Design review of a minibinder against a bacterial tyrosine specific protein phosphatases domain-containing protein

Target sequence: MNIVCLDDAGCLFLSPKIEDWRYVEEHGITVVIDLEGDVDRDIPTLPNHVLYIYFPIYDEELPDMAKLHGVARMAASLVAAGHRVLSHCGMGFNRSALLAGLILVYMGMEGKDAIELLRGRRPGALFNQIFADYLLGLPAGGPHALT

Starting binder sequence: SPEEDRALIEEGRRHMRDYAEVPEVYAQYPTAEGIRAGLSPEERERIKKLAEEGIKRAEELERKFEKASKAVSRMATLNAGFKALLEKALALLQ

Predicted starting complex, target first:
């Protein structure tokens, strides 16, 4: 599986569906957000080890954005605390990139810059223009950030 | 009809699953040089054929989506993006 790092500090990751948890462990990832409609198998069960969030969403349309923003804010807080966070879906191009883009925005990036970063680090990311357009409209820090 | 719309949406989802290997190759090897270094001649030919098939099927879906409801129009947008990505990958494989 192709796990891509999205930040210089090495704390935010993007991938397709998890094929082998060893790749996840090798990156030191302990927070996993699964947006695929088929929940991951073999989720590690050691207590206090992996925070696993399952929020299955469709690839063709925006989900409940209030929930997705809530997940993104939590994930951004965990990144700020030094945890390594993976956003994944099935193919790893649209759903997981939408969430990763939101996380980057809450970390202080403008939506435009988040799109450019995602597409540079995973060529083909956000080929769903509806998701790309959503991110494009976001100011740095999120929709309620006042400058 | 709502039943026909749901079936067409699922057809679009299945199409992307069936051809997902093509955009993964593009994500991993986004240049012709990378393709030649990363894939054997046999693998390149297999992915090229898969991309050609995926593009043809995306074009068939485009025709079906043209007559569809708003819900199917979001899948049509996604399908157009997927076709464009398959075309980028195919260009590197020629």
């Amino acid at each position: 599986m192709n796990i891509v790092c999205l930040d210089d500090a090495g704390c935010l990751f993007l991938s397709p569906k998890i094929e082998d948890w060893r790749y996840v462990e090798e990156h030191g990832i302990t927070v996993v957000i699964d947006l695929e409609g088929d929940v991951d198998r073999d989720i590690p069960t050691l207590p206090n080890h992996v925070l696993y969030i399952y929020f299955p969403i469709y690839d063709e349309e925006l989900p409940d954005m209030a929930k997705l923003h809530g997940v993104a804010r939590m994930a951004a807080s965990l990144v700020a605390a030094g945890h390594r966070v993976l956003s994944h879906c099935g193919m790893g191009f649209n759903r997981s990139a939408l969430l990763a883009g939101l996380i980057l925005v809450y970390m202080g990036m403008e939506g435009k810059d988040a799109i450019e970063l995602l597409r540079g680090r995973r060529p083909g990311a956000l080929f769903n223009q509806i998701f790309a357009d959503y991110l494009l409209g976001l100011p740095a820090g999120g929709p309620h950030a006042l400058t | 009809s709502p039943e026909e719309d749901r079936a067409l949406i699922e057809e679009g989802r299945r199409h992307m699953r069936d051809y997902a290997e093509v955009p993964e190759v593009y994500a991993q090897y986004p240049t012709a040089e990378g393709i030649r270094a990363g894939l054997s001649p046999e693998e390149r030919e297999r992915i090229k054929k898969l991309a050609e098939e995926g593009i043809k099927r995306a074009e068939e879906l485009e025709r079906k989506f043209e007559k569809a409801s708003k819900a199917v129009s979001r899948m049509a947008t996604l399908n157009a993006g997927f076709k464009a990505l398959l075309e980028k990958a195919l260009a590197l494989l020629q």

All structures and binding changes described here are computational predictions, not experimental observations.

1. In comparison to the starting sequence, the binder carrying R74Q and F82E shows a large predicted loss of affinity. Both positions lie on helix 4, where R74 forms a salt bridge with target E61 and touches target I130, while F82 rests against target F127. The mutant cannot be placed reliably on the target. Losing the charge pair and putting a carboxylate beside an aromatic ring are both plausible causes.

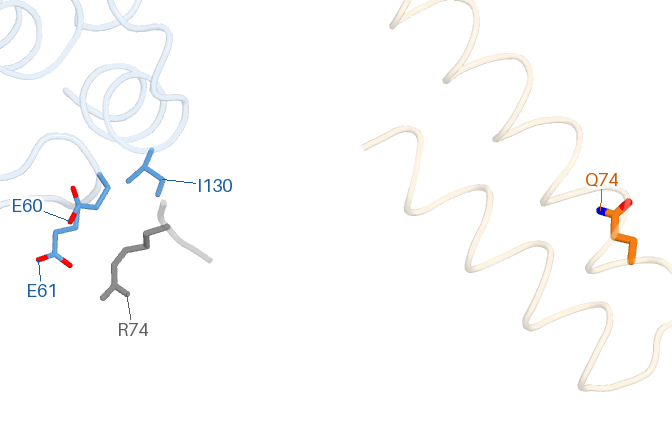
R74Q is overlaid on the parent's pose near target E60, E61 and I130, with the old side chain in gray, the new one in orange and target residues in blue. Each close-up shows one of several predicted models, with close polar atoms joined by dashes; some don't hold up in repeat predictions, and the text doesn't count them.

2. Mutant Y26K/L78I is predicted to be strongly affinity-lowering. In the parent sequence, Y26 on helix 1 lies against target P123 and G124, and L78 on helix 4 fits among target D59, E60, F127 and N128. No dependable binding mode emerges for the mutant. Isoleucine branches closer to the backbone and may fit the leucine's site poorly, but its effect cannot be separated from the lysine's.

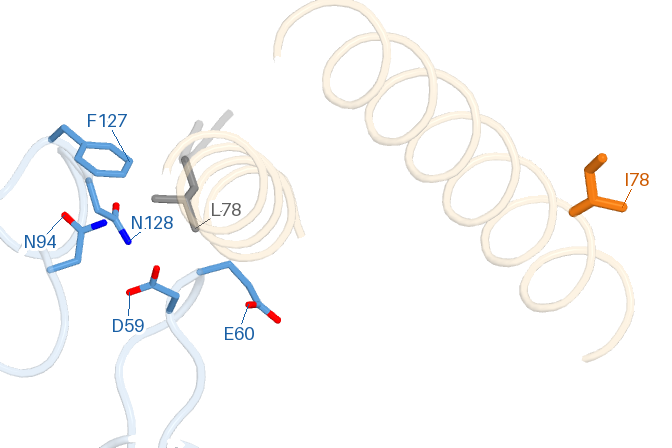
L78I is overlaid on the parent's pose among target D59, E60, N94, F127 and N128.

3. With P23Y and T77L, the binder is expected to bind about as well as before. On helix 1, Y23 keeps the proline's contact with target F93 and also reaches target F127. On helix 4, L77 meets target I130 as the threonine does. The added hydrophobic surface brings no apparent net benefit, and neither mutation is kept.

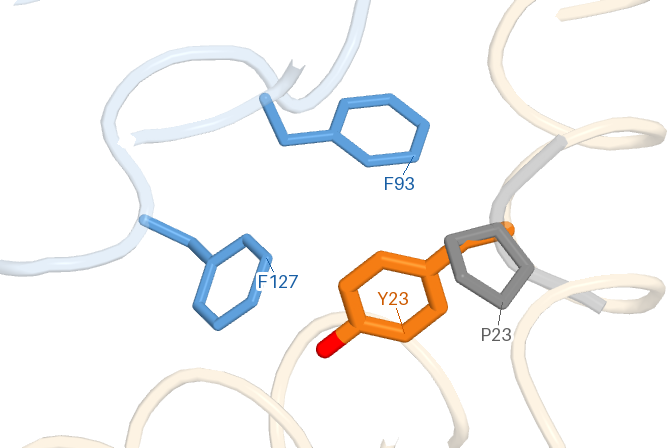
P23Y is shown with target F93 and F127.

4. In the A27V/L85N mutant, predicted recognition of the target is far poorer. In the parent sequence, A27 on helix 1 sits against target F93 and R122, and L85 on helix 4 covers target G124 and F127. The mutant's placement is uncertain. Valine may crowd a site suited to alanine, or asparagine may be too short and polar to replace the leucine.

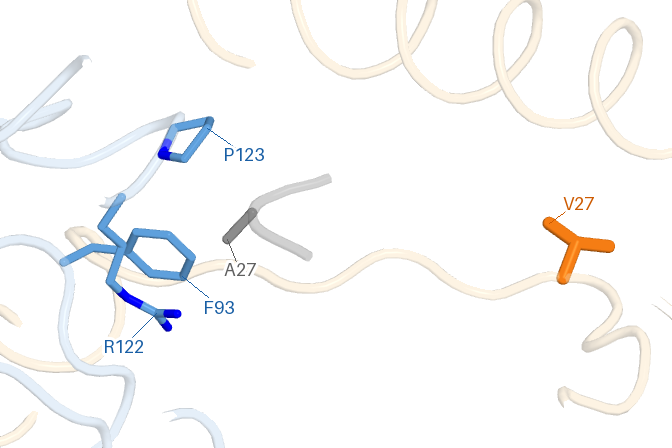
A27V is overlaid on the parent's pose beside target F93, R122 and P123.

5. Compared with the parent sequence, the binder carrying T77Q and A91P shows a predicted gain in affinity. Both mutations are on helix 4. Q77 only grazes target I130, against which the threonine packs, and position 91 has no consistent target contact as either alanine or proline. The contacts do not explain the gain, and proline usually disrupts a helix, though it may cost little this near the chain's end. Both mutations enter the parent sequence.

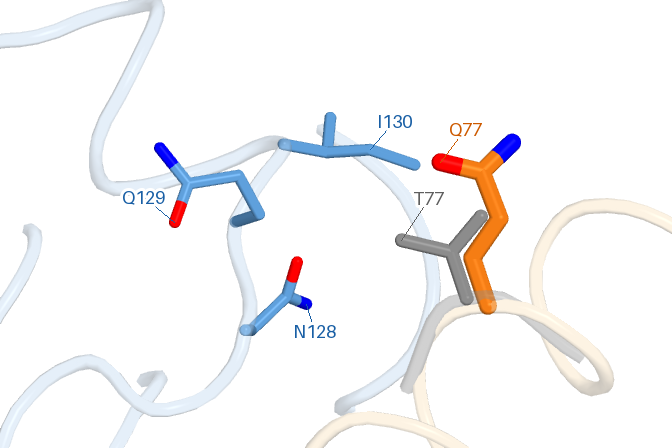
T77Q is shown with target N128, Q129 and I130.

6. Mutant Q28E/Q77M is computed to lower affinity sharply relative to the new parent sequence. Position 28 on helix 1 brushes target N2 with either side chain. M77 gains fuller contact with target Q129 and I130, while binder M16 loses its contact with target M91. Extra packing at position 77 is evidently no assurance of improvement, and the contacts offer no clear cause for so large a loss.

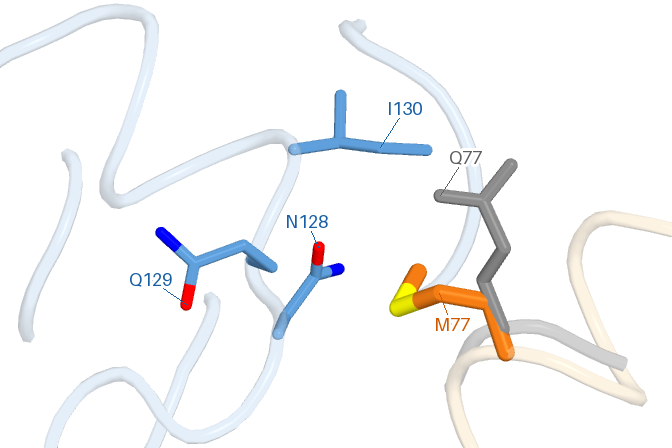
Q77M is shown with target N128, Q129 and I130.

7. With I9A and Q77R, the binder is expected to bind much less avidly. Before and after, position 9 on helix 1 only skims target E60, and position 77 only skims target I130. Elsewhere, binder M16 parts from target F127 and binder L85 from target G124. This suggests an indirect effect on how the two helices sit, which either mutation could cause.

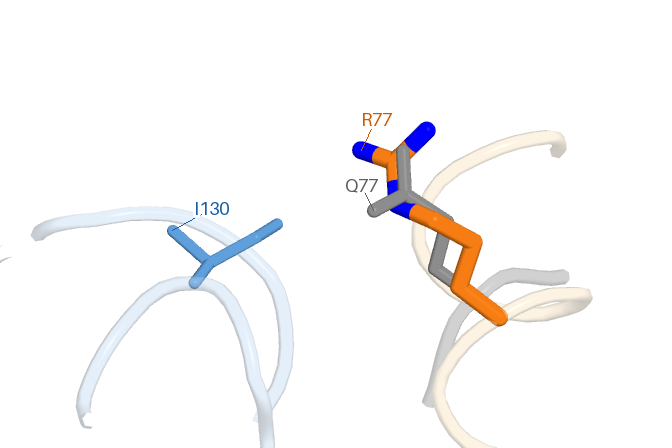
Q77R is shown with target I130.

8. In the D5E/A84E mutant, modelled recognition of the target is poorer. Neither position 5 on helix 1 nor position 84 on helix 4 makes a lasting target contact, before or after, so the contacts leave the result unexplained. The extra negative charge at position 84 or a change within the binder could contribute.

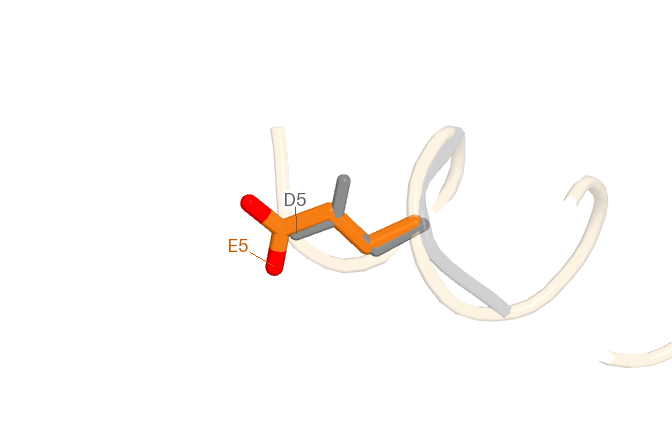
D5E is shown with no target residue near enough to draw.

9. Relative to the parent sequence, the binder carrying R13Y and L78A shows a large computed loss of affinity. R13 on helix 1 ordinarily lies against target Y58 and forms a salt bridge with target E60. Tyrosine lacks that charge, and alanine is probably too small to fill the leucine's place among target D59, E60, F127 and N128. The mutant has no reliable pose, perhaps because both mutations undermine the region around target E60.

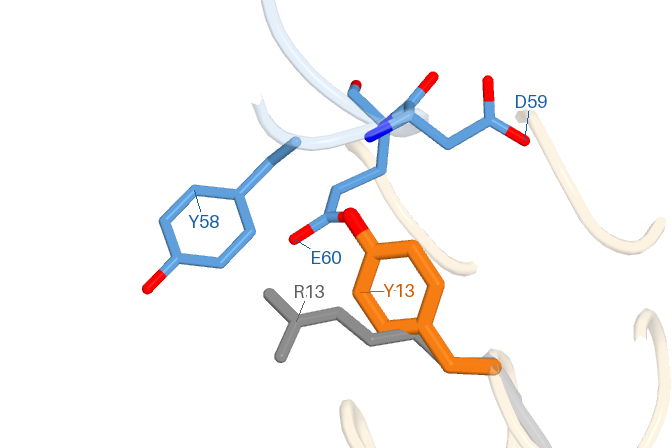
R13Y is overlaid on the parent's pose near target Y58, D59 and E60.

10. Mutant R13H/E24L is predicted to be affinity-lowering. H13 hydrogen-bonds to target E60 but gives up the arginine's salt bridge and its contact with target Y58. Further along helix 1, L24 trades the glutamate's salt bridge with target R122 for packing against target M91 and F93. Binder R74 also picks up target E60, while binder M16 loses target M91. The new contacts apparently fall short of replacing two charge pairs.

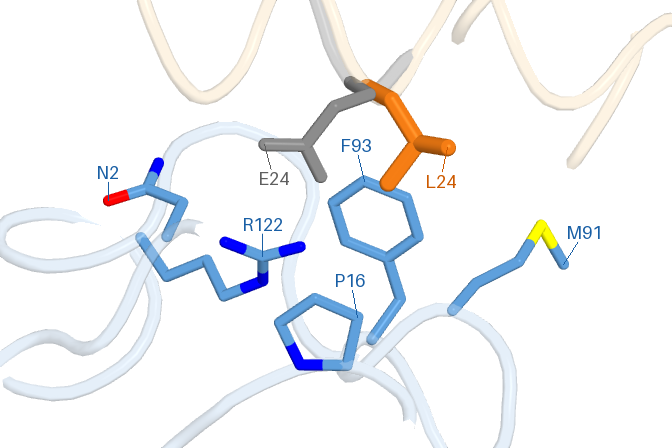
E24L is shown with target N2, P16, M91, F93 and R122.

11. With M16K and Q77I, the binder is expected to hold the target far less tightly. In the parent sequence, M16 on helix 1 lies against target M91 and F127, while Q77 lightly touches target I130. The mutant's binding mode is unresolved. Burying a lysine's charge against two hydrophobic residues is a likely penalty, although the isoleucine may also contribute.

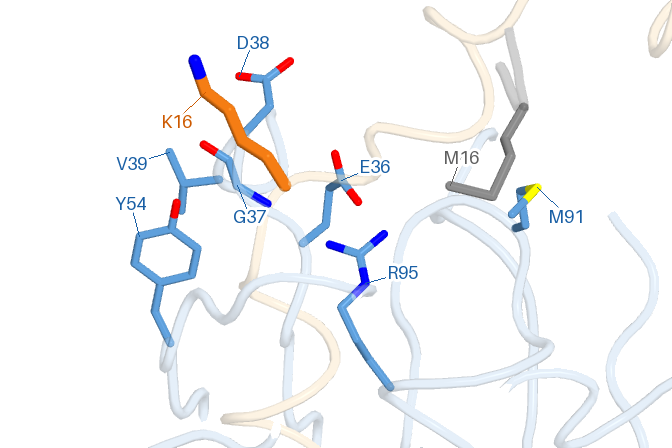
M16K is overlaid on the parent's pose, with target residues including E36, D38, Y54, M91 and R95.

12. In the R74V/L85Y mutant, predicted recognition of the target is much poorer. V74 touches target E60, E61 and I130 but cannot form the arginine's salt bridge with E61. Y85 retains the leucine's contacts with target G124 and F127, and binder E24 gains a hydrogen bond to target N2. The missing positive charge beside two target glutamates is the most visible explanation, but the tyrosine's bulk could matter too.

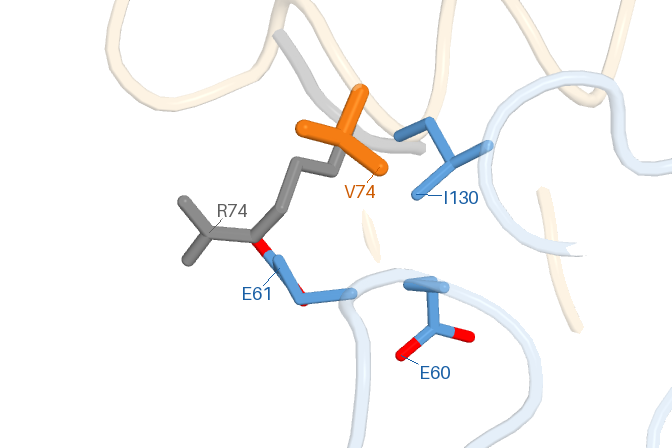
R74V is shown with target E60, E61 and I130.

13. In comparison to the parent sequence, the binder carrying R13W and F82M shows a predicted loss of affinity. W13 spreads over target Y58, D59, E60 and R95, with a hydrogen bond to E60 in place of the salt bridge. M82 keeps target F127 and adds target M91, which also gains contact with binder P23 and loses it with binder M16. Broader contact seems not to compensate for giving up the charge, the phenyl ring or both.

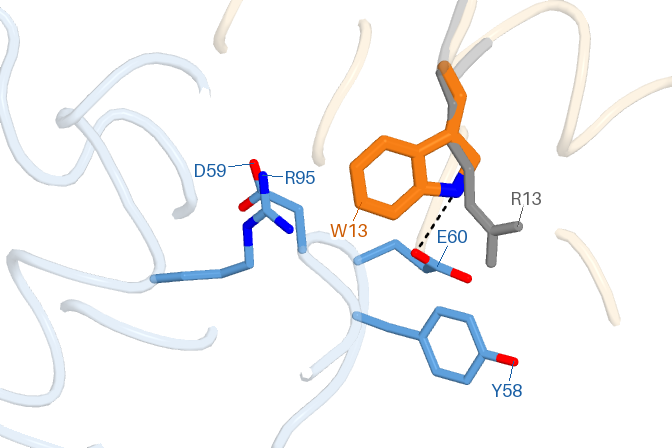
R13W is shown with target Y58, D59, E60 and R95.

14. Mutant F82Y/L85T is modelled as strongly affinity-lowering. Y82 stays against target F127 and also reaches target M91, whereas the shorter T85 leaves target G124 and scarcely meets target F127. Thinner hydrophobic cover over this target loop may account for the loss, possibly along with the cost of burying the tyrosine's hydroxyl.

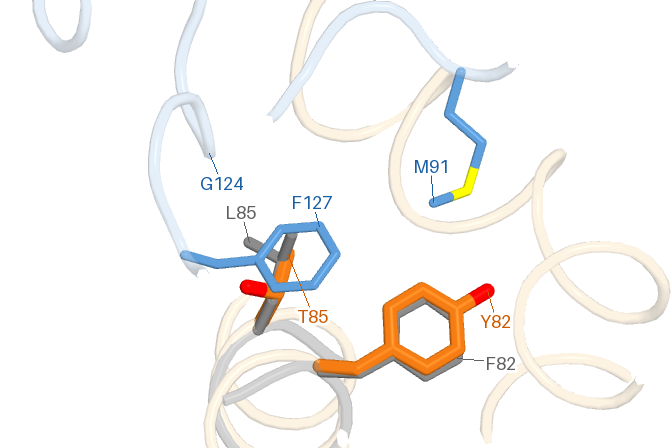
F82Y and L85T are shown with target M91, G124 and F127.

15. With E24S and Q28D, the binder is expected to bind far less avidly. S24 loses the salt bridge with target R122 and makes only glancing contact with that residue and target F93. D28 forms a hydrogen bond to target N2, which the glutamine only brushes. That bond is probably a poor exchange for the charge pair, although an acidic residue at position 28, also present in mutant 6, may itself be unfavorable.

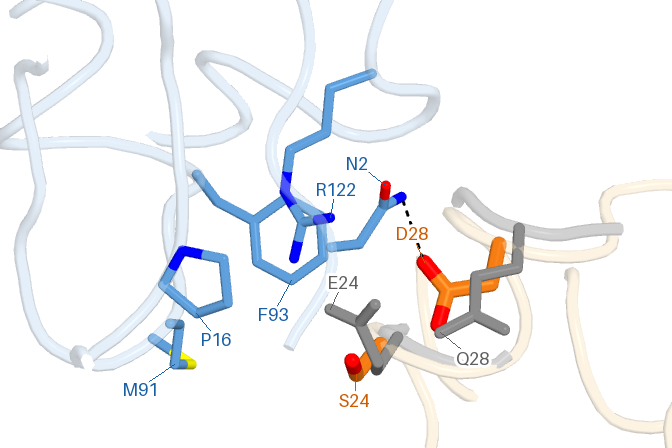
E24S and Q28D are shown with target N2, P16, M91, F93 and R122.

16. In the P23A/Y26L mutant, predicted recognition of the target is better. A23 preserves the contact with target F93, while L26 only grazes target P123, giving up the tyrosine's packing against target P123 and G124. Reduced contact does not readily explain a gain. Replacing proline may make helix 1 more regular, and both new residues favor helices, but neither mutation is tested alone. Both join the parent sequence.

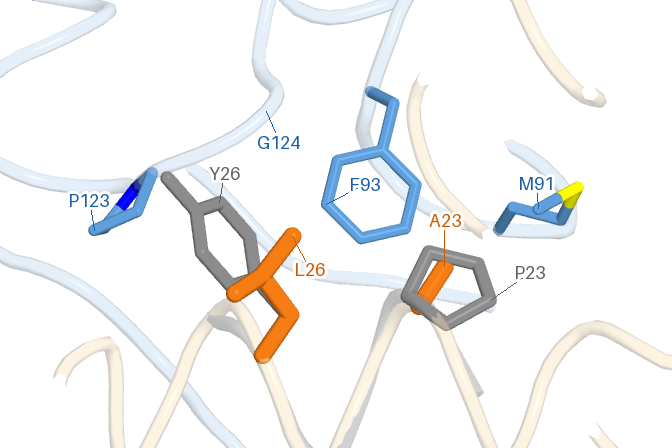
Y26L and P23A are shown with target M91, F93, P123 and G124.

17. Compared with the updated parent sequence, the binder carrying E24R and M75I shows a large predicted loss of affinity. In this parent, E24 has a hydrogen bond to target N2 as well as its salt bridge with target R122, whereas R24 makes no persistent target contact. On helix 4, I75 touches target E60 as the methionine does, and binder L85 loses target G124. The charge reversal plausibly turns attraction to target R122 into repulsion, though the isoleucine may share the cost.

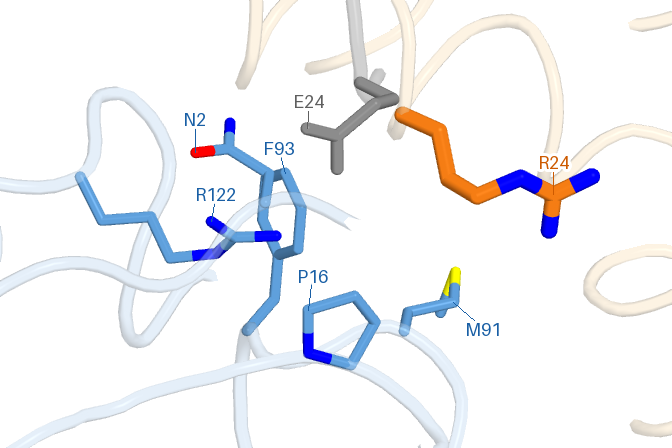
E24R is shown with target N2, P16, M91, F93 and R122.

The best design overall is mutant 16, which carries P23A, Y26L, T77Q and A91P. It is predicted to bind far better than the starting sequence, and its interface is modelled with confidence.

Final binder sequence: SPEEDRALIEEGRRHMRDYAEVAEVLAQYPTAEGIRAGLSPEERERIKKLAEEGIKRAEELERKFEKASKAVSRMAQLNAGFKALLEKALPLLQ

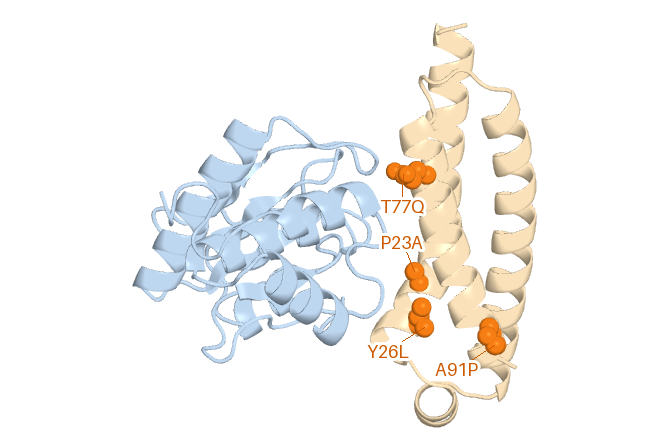
The final complex is shown with the target in pale blue, the binder in pale orange and the side chains of P23A, Y26L, T77Q and A91P as orange spheres.

Against this target, the predictions favor a binder that covers the hydrophobic residues of its loops and pairs with the nearby charges. On the binder, that means arginine at 13 for target E60, arginine at 74 for target E61, and glutamate at 24 for target R122 and N2. Every mutant that replaces one of these has lower predicted affinity, even when it gains other contacts. Binder M16, L78, F82 and L85 supply sizeable nonpolar side chains around target F127, while the small A20, A23 and A27 lie against target M91 or F93.

The predicted gains leave the salt bridges and the residues around target F127 in place. They come from alanine at binder position 23 with leucine at 26, and from glutamine at 77 with proline at 91. Because all mutations come in pairs, the preference at any single position remains an inference. With that limit, the predictions argue against neutralizing or reversing the binder's paired charges, putting polar groups at 16, 82 or 85, shortening or reshaping L78, enlarging A27, or making position 28 acidic.